# Reviewing a minibinder against acetyl-coenzyme A synthetase

This site on acetyl-coenzyme A synthetase posed a mixed chemical problem. Its loops and strands placed isoleucine, prolines and tyrosines beside positively charged arginines, so a binder had to cover nonpolar surface without leaving charges or backbone groups unpaired.

Target sequence: MGRKDDVIKSSGYRIGPFEVESALLEHEAVLEAAITGVPDPIRGQIVKATIVLKAGYLPSDALKREIQNHVKRVTAPYKYPRLIDFTESLPKTASGKIRRAALR

Starting binder, 80 residues: SLAEEIRYIRFRIEELKDPKNFEVIKALSSDEKTELVKEMGYLAGLKPGEMKMILRNIESGDRKGLINAFKKILKRKENQ

A model of the two together, with the target as the first chain:
Amino acid sequence: MGRKDDVIKSSGYRIGPFEVESALLEHEAVLEAAITGVPDPIRGQIVKATIVLKAGYLPSDALKREIQNHVKRVTAPYKYPRLIDFTESLPKTASGKIRRAALR
Amino acid sequence: SLAEEIRYIRFRIEELKDPKNFEVIKALSSDEKTELVKEMGYLAGLKPGEMKMILRNIESGDRKGLINAFKKILKRKENQ
């Protein structure tokens, strides 16, 4: 169960990072994904995804759009990551948990 | 749900009380304004005529008209 302070509040709606992360992991190009909320002047917060791609996939604006459209289709038009960063690895604690604070 | 739709509409009315928040919306491109109104339609359960009214107020820069449009929609939703 997600913690209350992990919830992203966008335009008065609540977005659970797990739902968006699960949708991202369904995409064939996505190896790992972490979801954070970042400030936005229109919506309060927006969804940011930090993504590690599987081997054979290269970062591109076209791939960002493809991933965004996938999340829109499987969740809702307001839940998709408006910001996507591709990275070689996600920052992790000694226990192997993703350090989401480092991704904001 | 109806409760979520009402909460969204109240969020927009409160936001628009500060003219600076409206200036951010006005600064959006035409395509971004259209997408924002489509999003509003989904989140607030708006009728097509209501979406057109909202877009017209955004495009014309009419903050008070936009507030009044959301207030009218809120009244309709609260009477459901």

All structures and binding outcomes here came from computation, and none was measured.

In the starting model, the binder's first helix lay against target Ser11 and Tyr13. Its second helix and the following loop covered target Ile42, while its third helix reached target Arg43, Arg82, Pro77 and Tyr78. Each mutant was built from and compared with the current lead, initially the starting design. Residues below belong to the binder unless marked as the target's.

## Mutations to Asp5, Tyr11 and Ala43

The first mutant had aspartate in place of Glu5, tyrosine in place of Phe11 and alanine in place of Leu43. Glu5 had grazed target Tyr13, and Phe11 had rested on target Ser11. Leu43 had contacted target Tyr13 and Tyr78, its backbone hydrogen-bonding to the former.

The modelled interaction got much weaker, with no reliable placement of the binder. Alanine may have left a gap beside the target tyrosines, though no mutation was isolated.

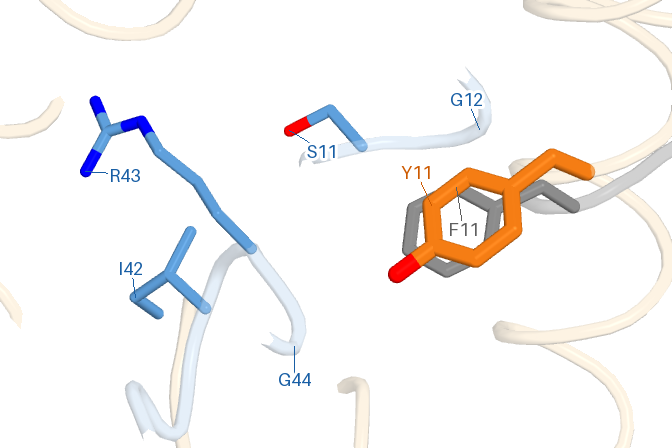
Tyrosine (orange) in place of binder Phe11 (gray), with target Ser11, Ile42 and Arg43 (blue). These views use one predicted model apiece and draw its polar contacts as dashes; the text goes by what most predictions agree on, which may be fewer bonds.

## Mutations to Lys7, Lys24 and Leu38

Lysine went in place of both Arg7 and Val24, and leucine in place of Lys38. Arg7 had brushed target Gly12, Val24 had covered target Pro41 and Ile42, and Lys38 had made no lasting contact.

Predicted affinity was far lower, and the binding geometry was uncertain. Putting a charge against the nonpolar patch under Val24 was a plausible cause.

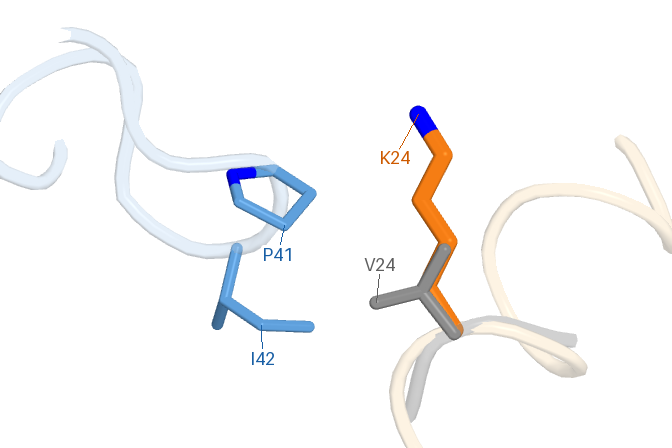
Lysine in place of Val24, with target Pro41 and Ile42.

## Mutations to Phe8 and Leu11

This mutant carried phenylalanine in place of Tyr8 and leucine in place of Phe11. Both original rings had touched target Ser11, and Tyr8 also met target Tyr13.

It came out behind in the prediction. The binder shifted, neither new residue held a steady contact, and Glu4 and Arg12 lost their respective contacts with target Tyr13 and Ile42. One or both original side chains probably helped seat the first helix.

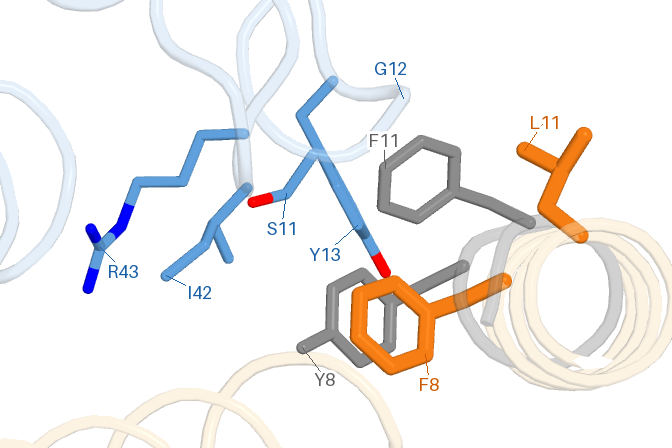
Phenylalanine in place of Tyr8 and leucine in place of Phe11, with target Ser11 and Tyr13.

## Mutations to Leu11, Val25 and Met43

Leucine in place of Phe11 came with valine in place of Ile25 and methionine in place of Leu43. Phe11 had met target Ser11, Ile25 had skimmed target Ile42, and Leu43 had lain against target Tyr13 and Tyr78.

The set was predicted to destabilize the complex severely. No dependable arrangement emerged, so contacts could not reveal the cause.

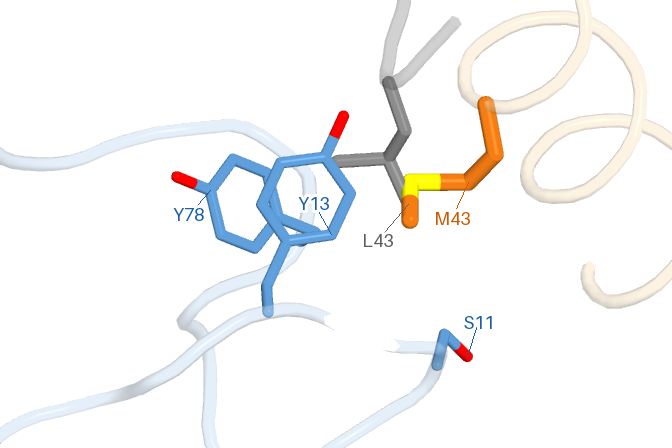
Methionine in place of Leu43, with target Tyr13 and Tyr78.

## Mutations to Trp12, Tyr15 and Leu42

Next came tryptophan in place of Arg12, tyrosine in place of Glu15 and leucine in place of Tyr42. Arg12 had hydrogen-bonded to the backbone of target Ile42, Glu15 had scarcely reached target Pro41 and Ile42, and Tyr42 had covered target Pro77 and Tyr78.

The modelled interaction got stronger, and this mutant became the current lead. Both new rings packed against target Ile42, and Tyr15 hydrogen-bonded to the backbone of target Pro41. Leu42 only grazed target Pro77. Elsewhere, Glu4 gained target Tyr78 and Arg7 settled on target Gly12, while Leu36 lost target Ile42 and Leu43 lost target Tyr13. Aromatic cover over the isoleucine may have outweighed those losses.

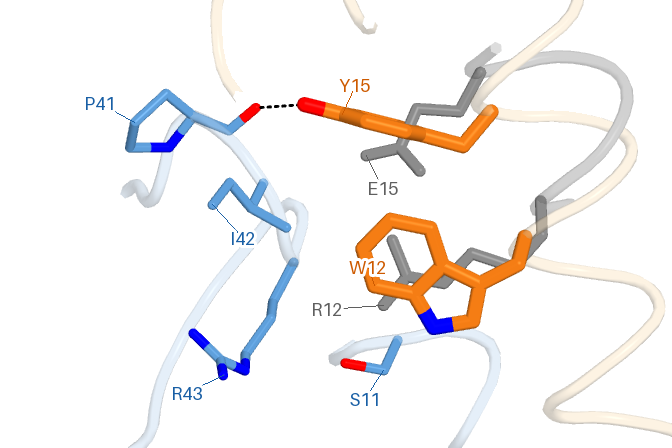
Tryptophan in place of Arg12 and tyrosine in place of Glu15, with target Pro41 and Ile42.

## Mutations to Gln7 and Lys11

Glutamine stood in place of Arg7 and lysine in place of Phe11. Both old residues had contacted target Gly12, and Phe11 also target Ser11.

The mutant came out far behind in the prediction, without a trustworthy pose. Lysine may have been disfavored for removing a ring and bringing positive charge near target Arg43.

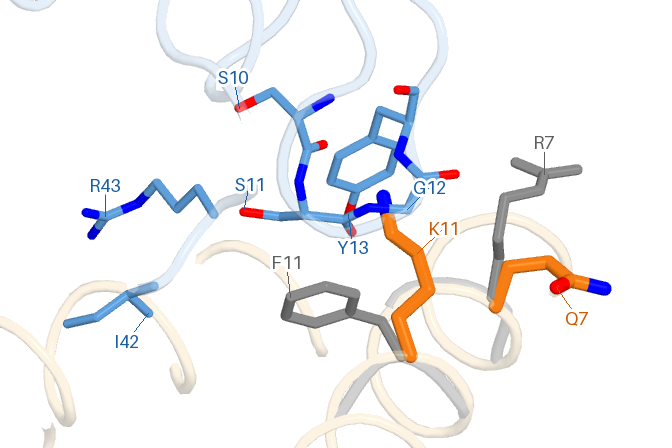
Glutamine in place of Arg7 and lysine in place of Phe11, overlaid on the earlier pose with target Ser11, Gly12 and Arg43.

## Mutations to Asn7, Trp15 and His28

This set put asparagine in place of Arg7, tryptophan in place of Tyr15 and histidine in place of Leu28. Arg7 had touched target Gly12, the other two had covered target Ile42, and Tyr15 had bonded to the backbone of target Pro41.

Predicted affinity was much lower, and placement was unresolved. Losing the tyrosine hydroxyl and adding polarity beside the isoleucine could both have contributed.

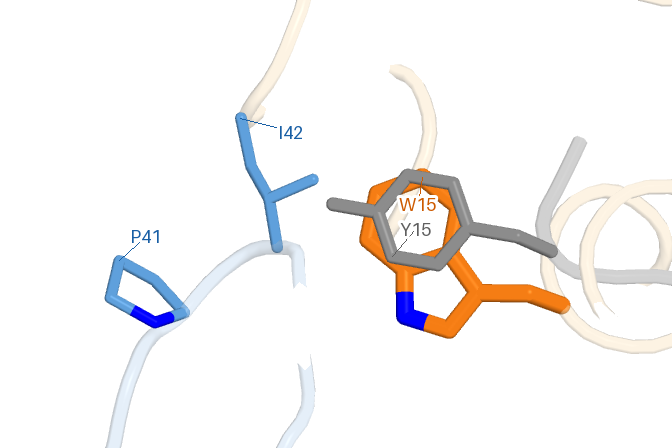
Tryptophan in place of Tyr15, with target Pro41 and Ile42.

## Mutations to Ala28, Tyr36 and Pro43

Alanine in place of Leu28 accompanied tyrosine in place of Leu36 and proline in place of Leu43. These leucines had respectively met target Ile42, brushed target Arg43, and covered target Pro77 and Tyr78.

The modelled interaction got far weaker, leaving no credible pose. Proline, which lacks a backbone amide hydrogen, may have disturbed the third helix.

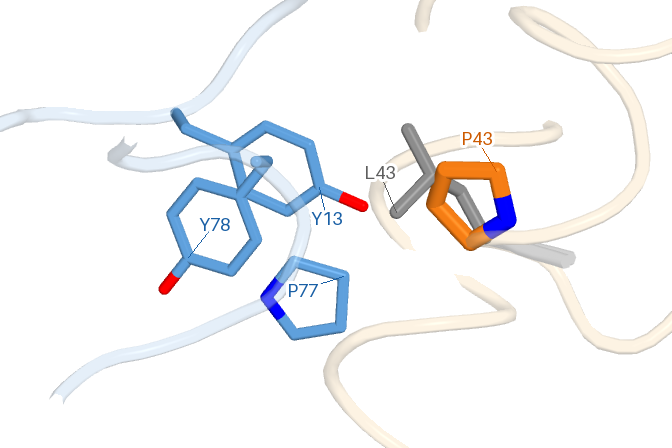
Proline in place of Leu43, overlaid on the earlier pose with target Pro77 and Tyr78.

## Mutations to Trp8, Met11 and Leu39

Tryptophan went in place of Tyr8, methionine in place of Phe11 and leucine in place of Glu39. The rings had together covered target Ser11 through Tyr13, and Glu39 had formed salt bridges with target Arg43 and Arg82.

These mutations were predicted to destabilize the complex greatly, and no clear binding mode remained. Leucine's inability to pair with the arginines was a likely contributor.

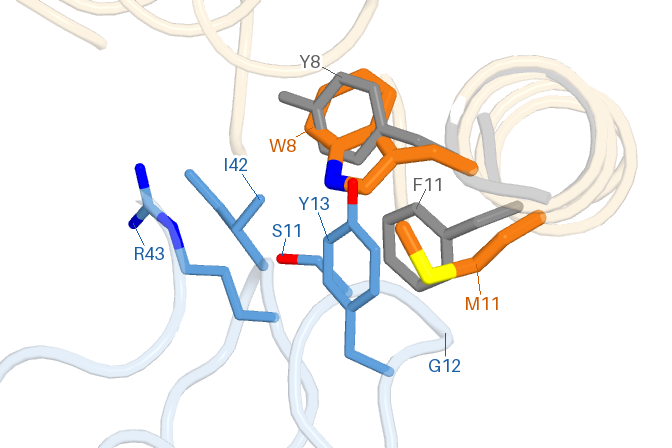
Tryptophan in place of Tyr8 and methionine in place of Phe11, overlaid on the earlier pose with target Ser11 and Tyr13.

## Mutations to Leu8, Tyr39 and Val43

This mutant had leucine in place of Tyr8, tyrosine in place of Glu39 and valine in place of Leu43. Tyr8 had met target Ser11 and Tyr13, Glu39 the two target arginines, and Leu43 target Pro77 and Tyr78.

It fell far behind in the prediction and could not be placed reliably. Removing charge pairing while shrinking two packing residues probably cost too much.

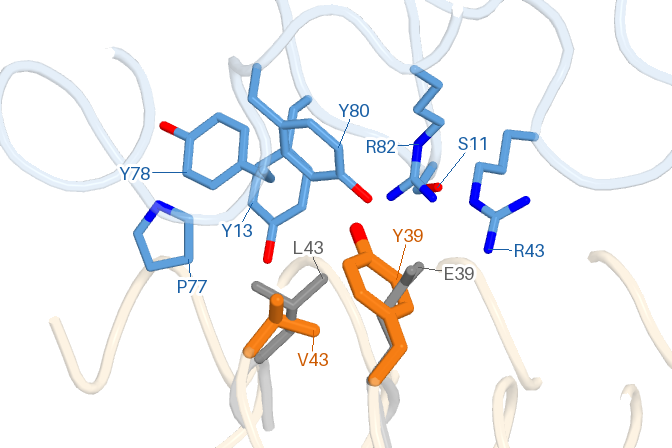
Tyrosine in place of Glu39 and valine in place of Leu43, overlaid on the earlier pose with target Arg43, Tyr78 and Arg82.

## Mutations to Ile11, Val15 and Val42

Isoleucine was put in place of Phe11, and valine in place of both Tyr15 and Leu42. Phe11 had touched target Ser11 and Gly12, Tyr15 had engaged target Pro41 and Ile42, and Leu42 had grazed target Pro77.

Predicted affinity was sharply lower, with an uncertain pose. These beta-branched residues reach less far and suit helices less well, either of which could have mattered.

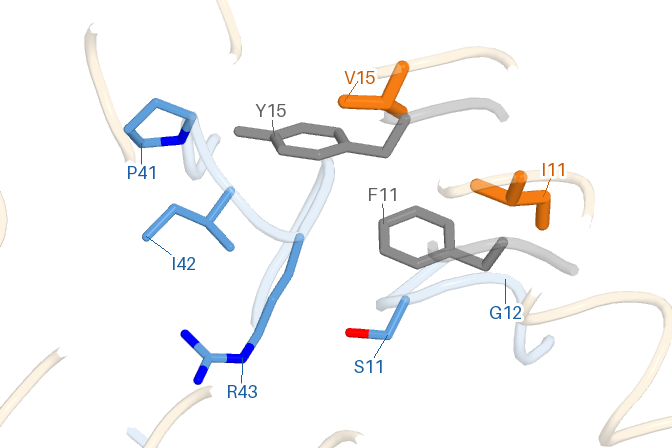
Isoleucine in place of Phe11 and valine in place of Tyr15, with target Ser11, Pro41 and Ile42.

## Mutations to Tyr11, Met12 and Asp43

Tyrosine in place of Phe11 joined methionine in place of Trp12 and aspartate in place of Leu43. Phe11 had contacted target Ser11 and Gly12, Trp12 target Ile42, and Leu43 target Pro77 and Tyr78.

The modelled interaction got much weaker despite new polar contacts. Tyr11 hydrogen-bonded to the backbone of target Ile42, and Asp43 formed salt bridges with target Arg43 and Arg82. However, Met12 made no steady contact, Leu28 left target Ile42, and the packing at position 43 disappeared. The new bonds apparently could not repay the lost nonpolar cover.

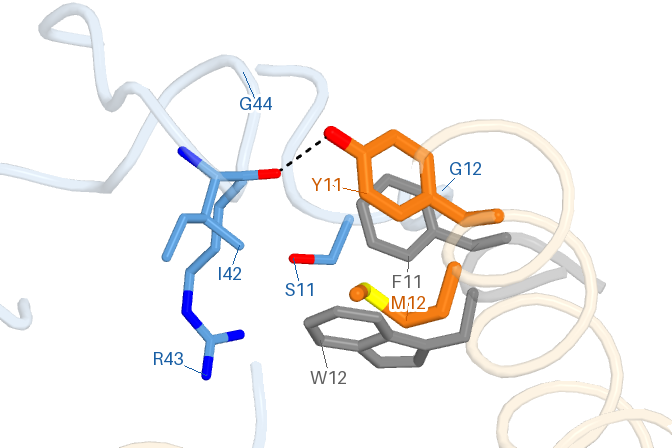
Tyrosine in place of Phe11 and methionine in place of Trp12, with target Ile42 and Arg43.

## Mutations to Ser24 and His43

Serine in place of Val24 was paired with histidine in place of Leu43. Val24 had rested on target Pro41 and Ile42, and Leu43 on target Pro77 and Tyr78.

The pair was predicted to destabilize the complex heavily, and no firm pose emerged. Both patches may have been poorly served by more polar partners.

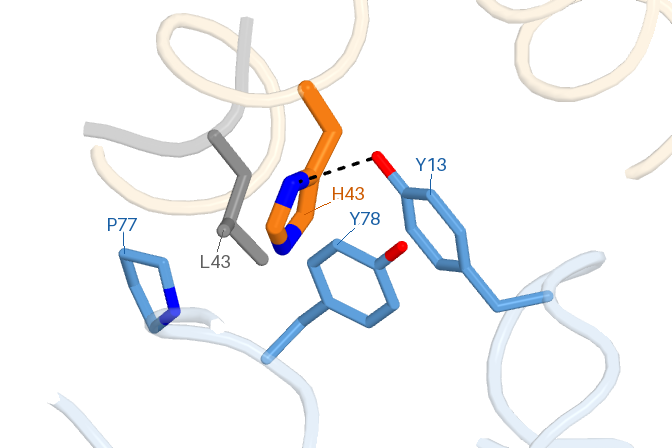
Histidine in place of Leu43, with target Tyr13, Pro77 and Tyr78.

## Mutations to Lys7, Glu36 and Val43

Here lysine stood in place of Arg7, glutamate in place of Leu36 and valine in place of Leu43. Arg7 had met target Gly12, Leu36 had skimmed target Arg43, and Leu43 had covered target Pro77 and Tyr78.

Predicted affinity was lower. Lys7 reached target Tyr13, Glu36 paired with target Arg43, and Val43 touched target Tyr13, Pro77 and Tyr78. Packing was lost between Glu4 and target Tyr78 and between Phe11 and target Gly12, but the contacts did not clearly explain the decline.

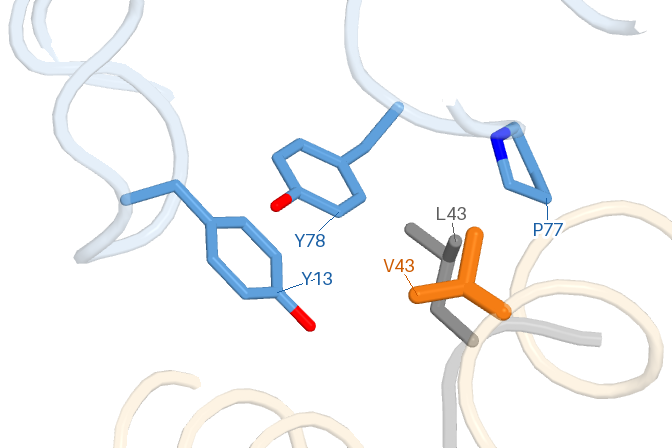
Valine in place of Leu43, with target Tyr13, Pro77 and Tyr78.

## Mutations to Lys6 and Tyr11

This mutant carried lysine in place of Ile6, which had no lasting target contact, and tyrosine in place of Phe11, which had touched target Ser11 and Gly12.

It came out ahead in the prediction and became the current lead. Tyr11 lay against target Ser11 and Arg43 and hydrogen-bonded to the backbones of target Ile42 and Gly44, while Lys6 stayed off the interface. Arg7 moved near the like-charged target Arg14, and Glu4 lost target Tyr78. The added hydroxyl was the likelier source of the gain, though it was not isolated. The earlier Tyr11 mutants may have suffered from their accompanying mutations.

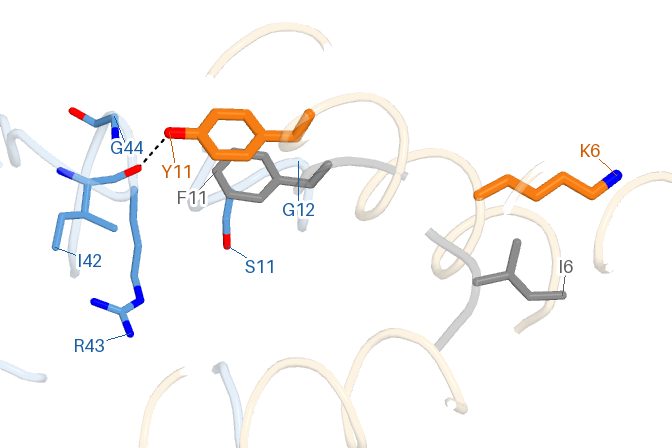
Lysine in place of Ile6 and tyrosine in place of Phe11, with target Ile42, Arg43 and Gly44.

## Mutations to Ser39 and Val43

Serine went in place of Glu39 and valine in place of Leu43. Glu39 had bridged target Arg43 and Arg82. In this lead, Leu43 had contacted target Tyr13 and Tyr78, its backbone again bonding to the former.

The modelled interaction got far weaker, with no dependable geometry. Because an earlier Val43 mutant had kept its pose, suspicion fell mainly on the lost salt bridges.

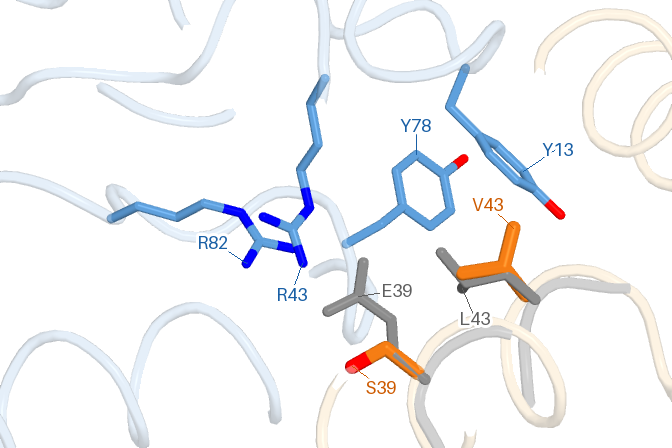
Serine in place of Glu39 and valine in place of Leu43, overlaid on the earlier pose with target Tyr13, Arg43 and Arg82.

## Mutations to Leu4, Phe43 and Ala45

Leucine in place of Glu4 came with phenylalanine in place of Leu43 and alanine in place of Gly45. Glu4 and Leu43 had both touched target Tyr13, Leu43 also target Tyr78, and the loop residue Gly45 nothing consistently.

The set was predicted to stabilize the complex and became the current lead. Phe43 spanned target Tyr13, Pro77 and Tyr78, Leu4 met target Tyr13, and Ala45 made no steady contact. Arg7 left target Arg14 for target Gly12, while Tyr11 lost its bond to target Gly44. Fuller nonpolar packing around the target tyrosines plausibly helped, though no single mutation could be credited.

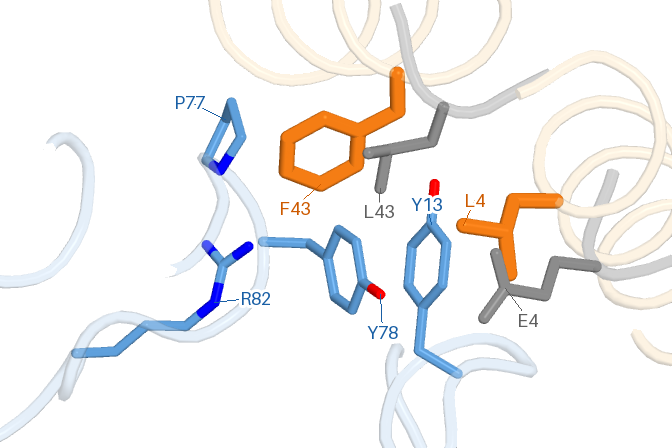
Leucine in place of Glu4 and phenylalanine in place of Leu43, with target Tyr13, Pro77 and Tyr78.

## Mutations to Tyr28 and Tyr39

Tyrosine was put in place of both Leu28, which had touched target Ile42, and Glu39, which had paired with target Arg43 and Arg82.

Predicted affinity was far lower, and the binder's position was unclear. Loss of the carboxylate was again a likely cause, perhaps compounded by crowding at position 28.

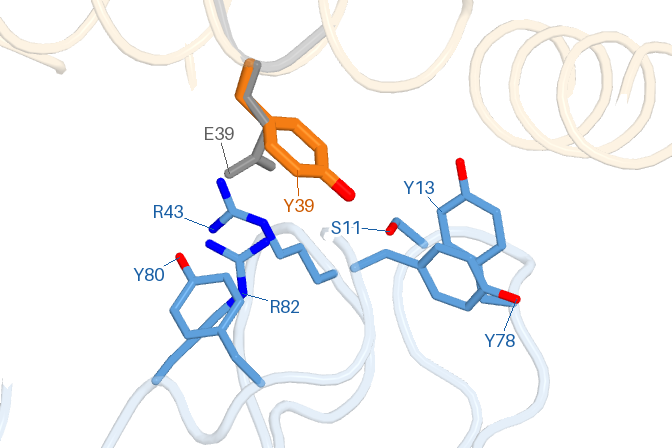
Tyrosine in place of Glu39, overlaid on the earlier pose with target Arg43 and Arg82.

## The resulting design and the target's preferences

The best design carried Leu4, Lys6, Tyr11, Trp12, Tyr15, Leu42, Phe43 and Ala45. It came out far ahead of the start in the prediction, with a confidently modelled interface.

Final sequence: SLALEKRYIRYWIEYLKDPKNFEVIKALSSDEKTELVKEMGLFAALKPGEMKMILRNIESGDRKGLINAFKKILKRKENQ

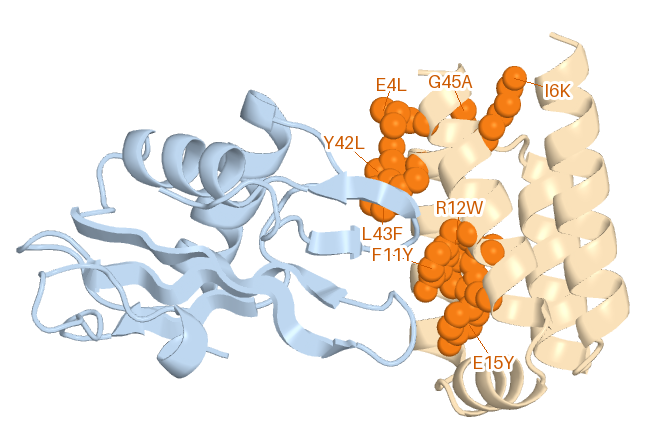
The final complex, with the target pale blue, the binder pale orange and side chains changed from the start as orange spheres.

The predictions favored surrounding target Ile42 with aromatic Trp12 and Tyr15 and aliphatic Val24, Ile25 and Leu28. Tyrosines at positions 11 and 15 combined packing with hydrogen bonds to that target loop's backbone. Along target Ser11 to Tyr13, the favored design placed Leu4, Arg7 and Tyr8, with a large nonpolar residue, Phe43, extending the cover to target Pro77 and Tyr78. Glu39 supplied the negative charge for target Arg43 and Arg82, and every mutant lacking it fell far behind.

Since mutations always came in groups, these preferences remained inferences. The predictions argued against neutralizing position 39, removing the ring at 11, or putting small or polar residues at 24, 28 or 43. They also disfavored trading nonpolar packing for extra salt bridges.